The target is a D-ribose pyranase from Reichenbachiella, or possibly one domain of it, and the binder is a 64-residue minibinder.

Target sequence: MNRERKKIGLMLALIIITFCGCQNDWKSAFDTQLAELGHRNWIVVADSAYPSQNSKGITTLVTGESQTEILTYLLQQIELSPHVRPKIMFDQELAFVTDQDAPGVGSYKEDLNRILGSSEVAEMSHEQIIEQLDRASEMYKVLILKTNMTIPYTSVFINLDCDYWSEDKEKQLRSVMGKAE

Starting binder: GRVLTDEEFRARLMREYRRRLRQLRRARRRYGPSPPYSLVSFYSKFSRYVQREREAHARRKAAA

The site runs from F90 to E123 of the target and combines helix, strand and loop. Two binder helices and their connecting loop lie against it. Below, residues numbered 90 or higher are the target's, and lower numbers are the binder's. All structures and binding outcomes here are predicted rather than measured. Each mutant is made from, and compared with, the best design so far, called the baseline.

## Mutant 1: Y17S, S44T, F46L

According to the prediction, the Y17S/S44T/F46L mutant binds far worse than the baseline. No reliable complex emerges. Y17 in the first helix normally rests against Q92, A95 and F96 and hydrogen-bonds to E123, while F46 in the second covers A95 and F96. S44 only grazes K109. Shrinking both aromatics plausibly strips the cover from this nonpolar patch.

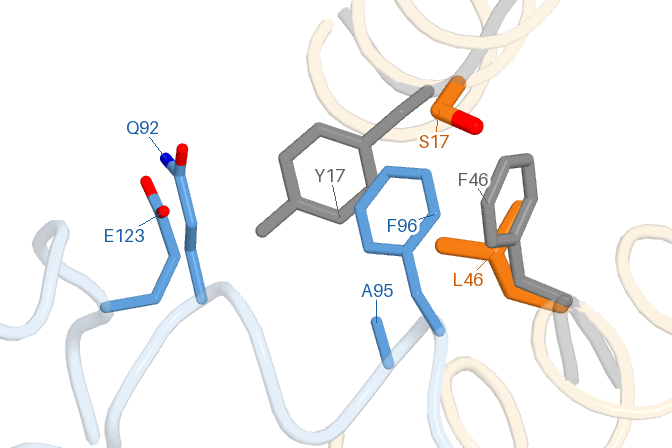
Y17S and F46L, overlaid on the earlier pose near Q92, A95, F96 and E123, with old side chains gray, new ones orange and target residues blue. The close-ups each come from a single predicted structure, whose polar contacts are dashed; the description keeps to bonds found in a majority of the models.

## Mutant 2: Y17E, R25M, F46L

As a result of Y17E, R25M and F46L, predicted affinity falls sharply. Again the placement is uncertain. Methionine cannot replace the salt bridge from R25 to E123, and glutamate at 17 would bring like charge toward E123. Both changes may add to the loss of the rings.

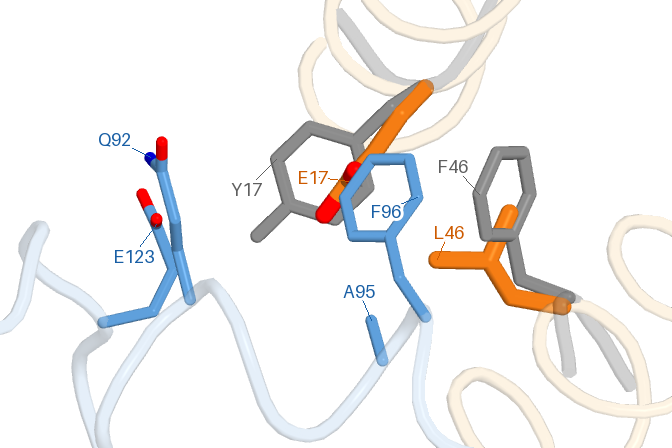
Y17E and F46L, overlaid on the earlier pose near Q92, A95, F96 and E123.

## Mutant 3: M14I, S41L, F46M

The binder with M14I, S41L and F46M is predicted to underperform the baseline by a wide margin. It finds no dependable pose. M14 and F46 both contact F96, and S41 hydrogen-bonds to N113. Reshaping the surface around F96 may be costly, but no mutation is isolated.

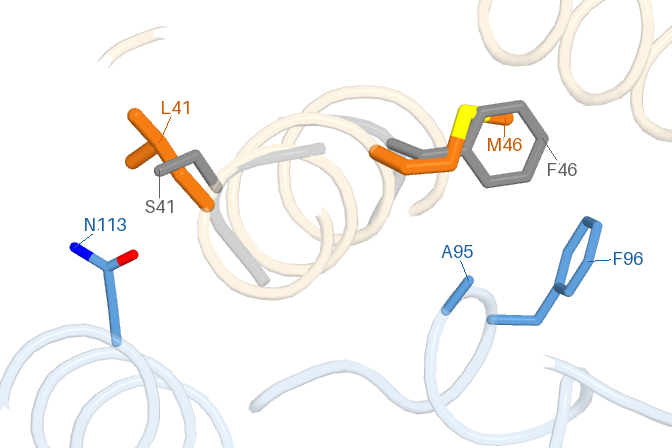
F46M and S41L with A95, F96 and N113.

## Mutant 4: P35E, Y43M

Grafting P35E and Y43M onto the baseline improves its modelled grip, and both are carried forward. In the loop, E35 hydrogen-bonds to N113, which proline hardly reached. In the second helix, M43 gives up tyrosine's L94 contact and its hydrogen bond to the D91 backbone, keeps F90 and A95, and reaches E123. S44 also settles against K109. The new polar bond, the flexible methionine or both could be responsible.

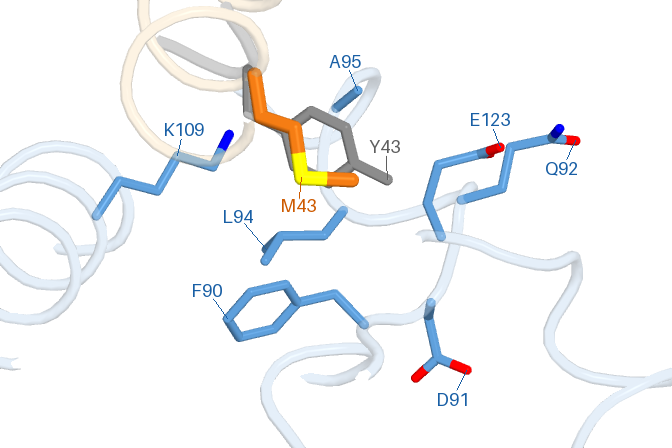
Y43M among F90, D91, Q92, L94, A95, K109 and E123.

## Mutant 5: L13Y, E35D

Evaluated together, L13Y and E35D severely hurt predicted binding. The complex is no longer well defined. L13 only brushed F96, whereas E35 bonded to N113. Aspartate is one carbon shorter and may fall short of that partner, though the bulkier tyrosine could also contribute.

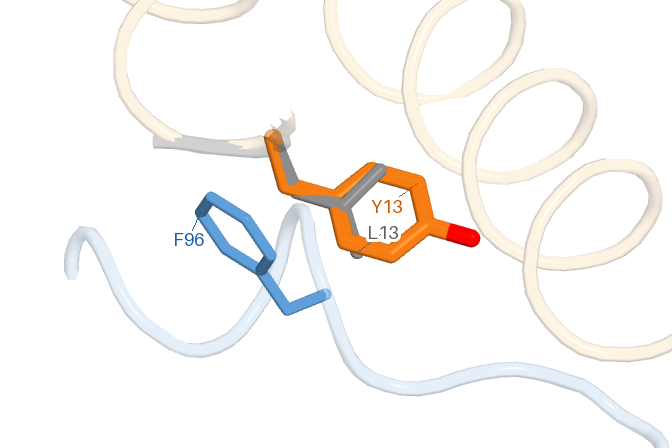
L13Y, overlaid on the earlier pose beside F96.

## Mutant 6: R25P, R28Y

Computed scoring places the R25P/R28Y mutant below the baseline. P25 loses the salt bridge to E123, and Y28 trades glancing contacts with S119 and E120 for an equally faint one with V121. Removing two positive charges near these glutamates probably hurts, and proline may also distort the first helix.

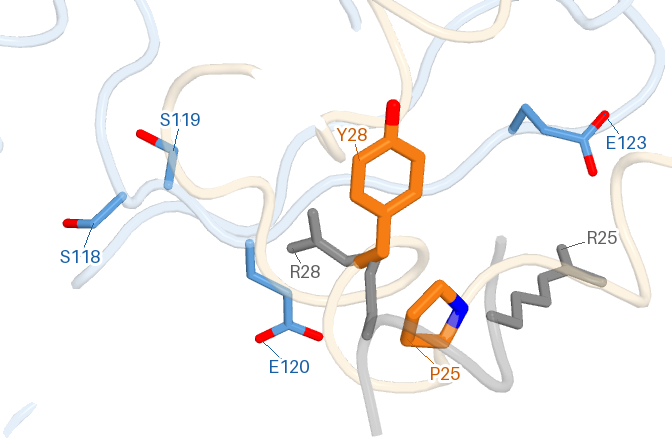
R28Y and R25P near S118, S119, E120 and E123.

## Mutant 7: P36K, R54K, H57Y

The P36K/R54K/H57Y mutant is predicted to bind better than the baseline, and replaces it. K54, in the second helix, preserves arginine's salt bridge to D101. Positions 36 and 57 have no lasting hold on the target before or after, so the contacts leave the gain unexplained.

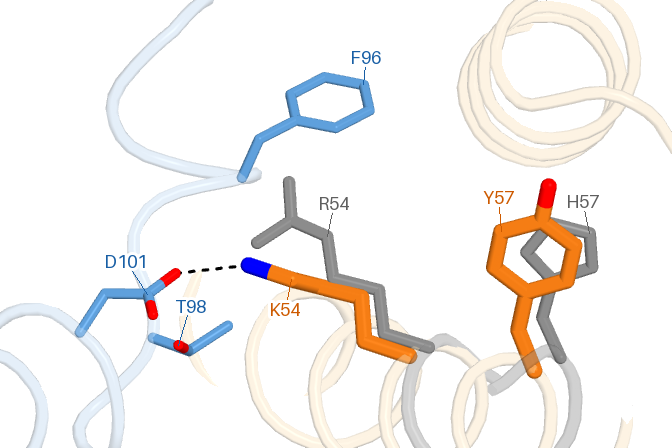
R54K and H57Y near F96, T98 and D101.

## Mutant 8: L13Y, M14F, E55R

With L13Y, M14F and E55R, expected affinity decreases. Y13 now lies against F96, F14 keeps methionine's contact there, and R55 turns a faint touch on Q100 into a hydrogen bond. However, E35 loses its bond to N113, so local gains may come at the loop's expense. Since L13Y permits a defined complex here, E35D becomes the likelier cause of that loss in mutant 5.

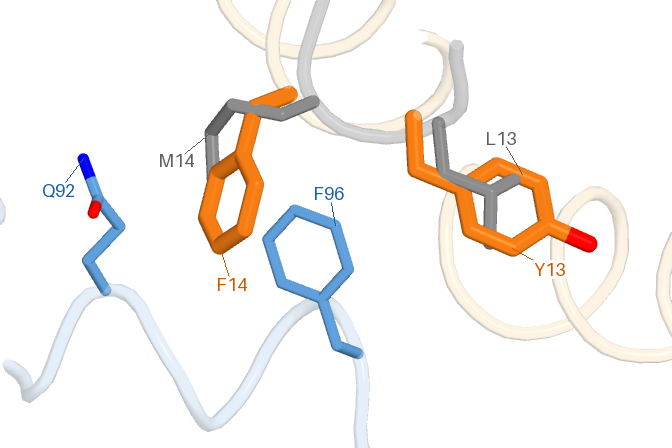
M14F and L13Y beside Q92 and F96.

## Mutant 9: M43L, Q51M

The binder carrying M43L and Q51M falls far short of the baseline in the prediction. L43 contacts F90, L94 and A95, as M43 does in this baseline, but misses E123. M51 keeps T98 but loses Q100, including glutamine's hydrogen bond to its backbone. S41 gains a backbone bond to N113, yet V40 and S44 leave K109, and S47 loses its backbone-to-backbone bond with A95. The second helix seems to sit less snugly.

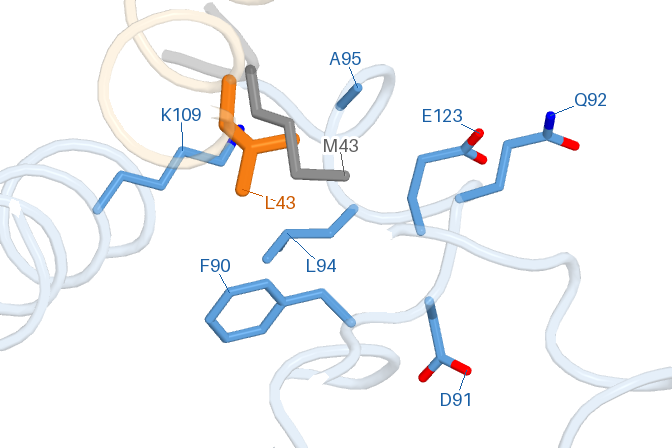
M43L among F90, D91, Q92, L94, A95, K109 and E123.

## Mutant 10: S41A, R48E

Adding S41A and R48E leaves the modelled grip about the same, and neither is kept. By now S41 only skims N113, as does alanine, and position 48 has no stable partner with either charge. Both appear peripheral.

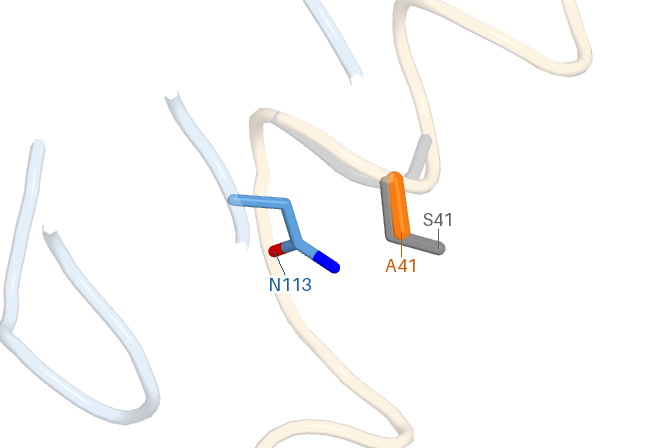
S41A beside N113.

## Mutant 11: E35W, K54N

On evaluation, E35W and K54N greatly weaken predicted binding. W35 abandons the N113 hydrogen bond and finds no substitute. Short, neutral N54 loses the D101 salt bridge and merely brushes T98 and Q100. A bridge that R28 makes to E120 in the baseline also disappears. These combined polar losses probably explain the drop.

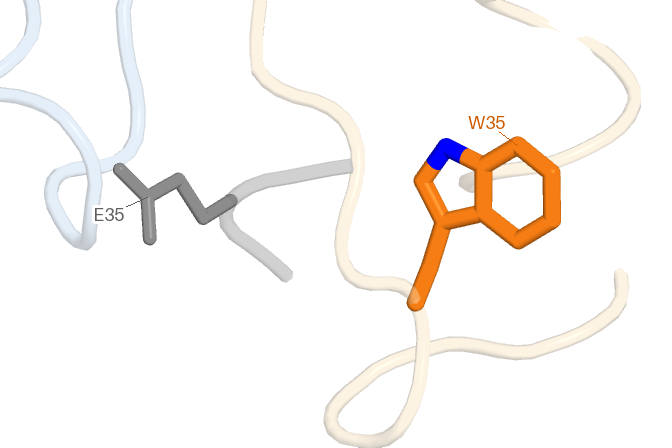
E35W, with the old binder overlaid on the new pose and no target residue close enough to draw.

## Mutant 12: Y17H, R25K

The calculation puts the Y17H/R25K mutant below the baseline. H17 retains Q92, F96 and the E123 hydrogen bond, but the smaller ring misses A95. K25 makes no persistent contact, suggesting that the bridge to E123 needs arginine's reach or geometry as well as its charge. L21 also leaves E123, R28 leaves E120, and E35 loses its N113 bond.

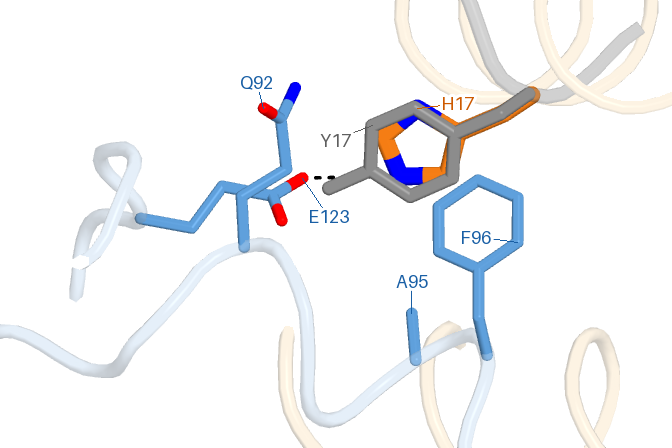
Y17H with Q92, A95, F96 and E123.

## Mutant 13: L39Y, M43R

According to the prediction, the L39Y/M43R mutant binds far worse than the baseline. It yields no trustworthy pose. L39, early in the second helix, lies along V121, A122 and E123, while M43 meets F90, L94, A95 and E123. Tyrosine may crowd the first surface, and arginine would push charge into the largely nonpolar second.

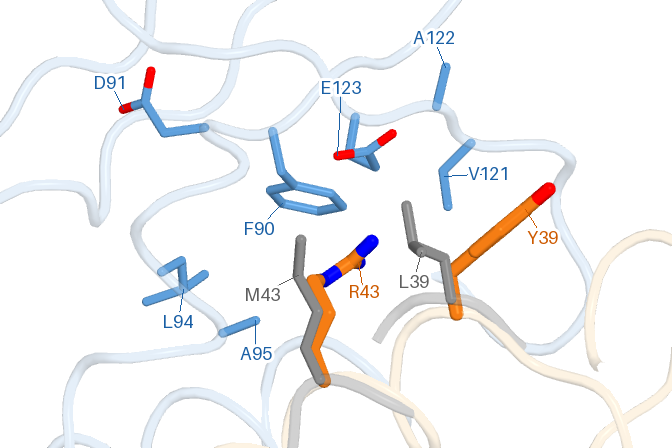
M43R and L39Y, overlaid on the earlier pose near F90, D91, L94, A95 and V121 to E123.

## Mutant 14: E35L, L39V

As a result of E35L and L39V, computed affinity decreases. Leucine's side chain cannot hydrogen-bond to N113, and position 35 disengages. V39 reaches V121 but no longer A122 or E123, so it seems too short. R28's bridge to E120 and Q51's bond to Q100 are lost too.

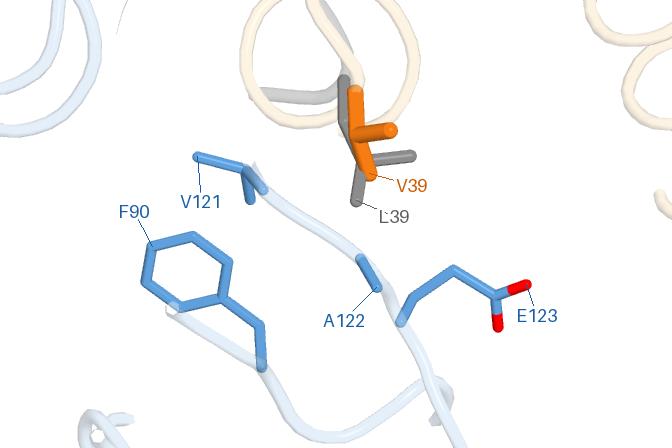
L39V with F90, V121, A122 and E123.

## Mutant 15: L39Q, Q51R

The binder with L39Q and Q51R is expected to underperform the baseline badly. Q39 keeps V121 and A122 but loses E123, while R51 leaves Q100 and scarcely meets T98. L13 gains F96 and V40 gains L116 and V121, but Y17 loses A95, and both L21 and R25 lose E123. The binder apparently shifts into a poorer fit.

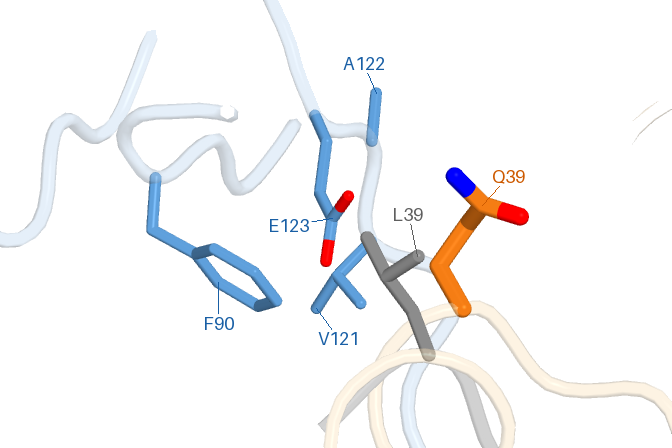
L39Q with F90, V121, A122 and E123.

## Mutant 16: L24H, S41A

Grafting L24H and S41A onto the baseline tightens its predicted grip, and both are kept. Position 24 in the first helix stays clear of the target, and 41 still only grazes N113. E35's bond to N113 becomes a backbone hydrogen bond. S41A brought no gain alongside R48E, which hints at a role for L24H, but the contacts offer no clear explanation.

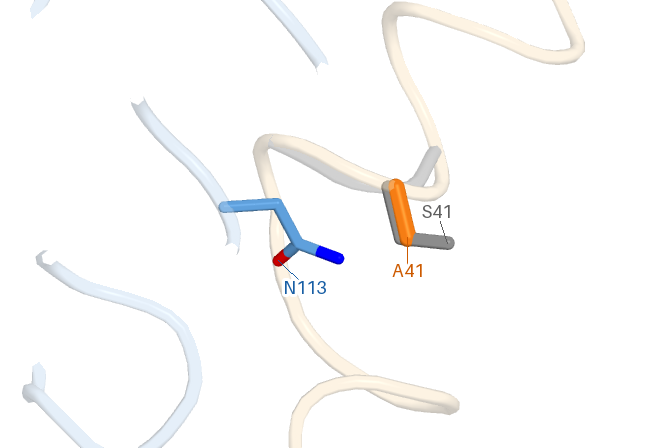
S41A next to N113.

## Mutant 17: S47W, K54Y

When evaluated, S47W and K54Y hurt modelled binding severely. The binder has no convincing placement. Small S47 sits close enough to hydrogen-bond to K109 and to the backbones of A95 and V97, probably leaving no room for tryptophan. Tyrosine at 54 also forfeits the charge that pairs with D101.

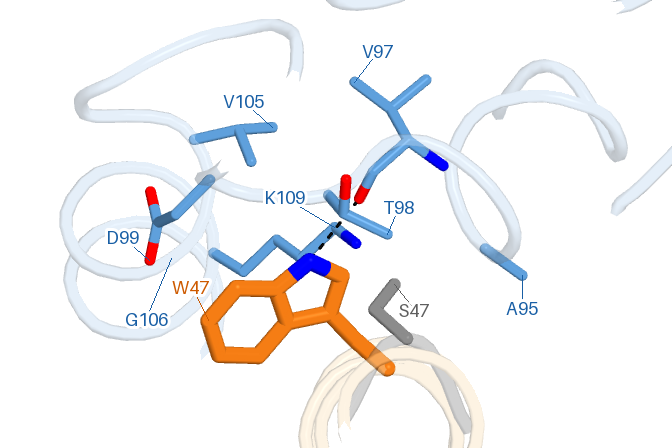
S47W among A95, V97, T98, D99, V105, G106 and K109.

## Mutant 18: L21R, F46L

Computed scoring sets the L21R/F46L mutant below the baseline. Yet R21 keeps leucine's contact with E123 and adds a salt bridge, and L46 still meets A95 and F96. The contacts do not explain the decline, though leucine may cover the patch less fully. The surviving pose suggests that F46L alone did not undo mutants 1 and 2.

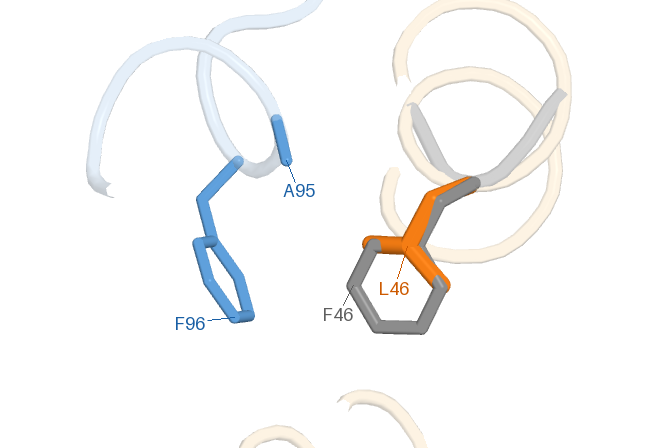
F46L against A95 and F96.

## What the target wants

The best design is mutant 16, which carries L24H, P35E, P36K, S41A, Y43M, R54K and H57Y. It is predicted to bind far better than the starting binder, with a confidently modelled interface.

Final binder: GRVLTDEEFRARLMREYRRRLRQHRRARRRYGPSEKYSLVAFMSKFSRYVQREKEAYARRKAAA

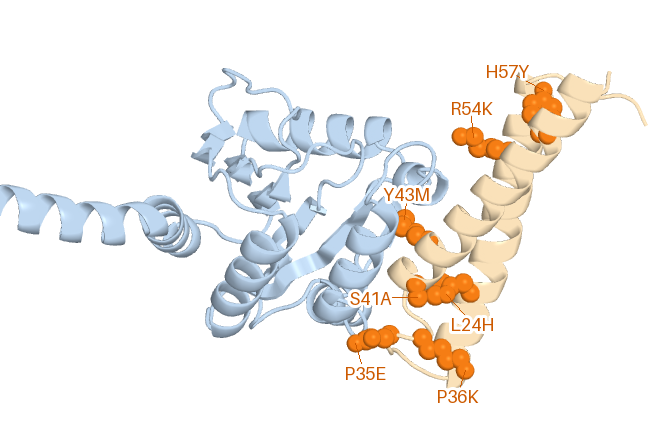
The final complex, with the target pale blue, the binder pale orange and side chains that differ from the start as orange spheres.

Because the mutations came in groups, individual preferences are inferences. The predictions favor a largely nonpolar core: aromatic Y17 and F46 over A95 and F96, M14 beside F96, leucine at 39 along V121 to E123, V40 against F90 and L112, and flexible methionine at 43. Around it they favor well-placed polar groups: a small serine at 47, arginine at 25 for E123, glutamate at 35 near N113, glutamine at 51 for Q100, and a positive charge at 54 for D101. S38 supplies another hydrogen bond to N113.

They disfavor smaller side chains at 17 and 46, bulk at 47, charge at 43, departures from leucine at 39, and removal of the salt bridges from 25 and 54. Extra contacts around F96 or E123 bring no predicted benefit in the combinations tried.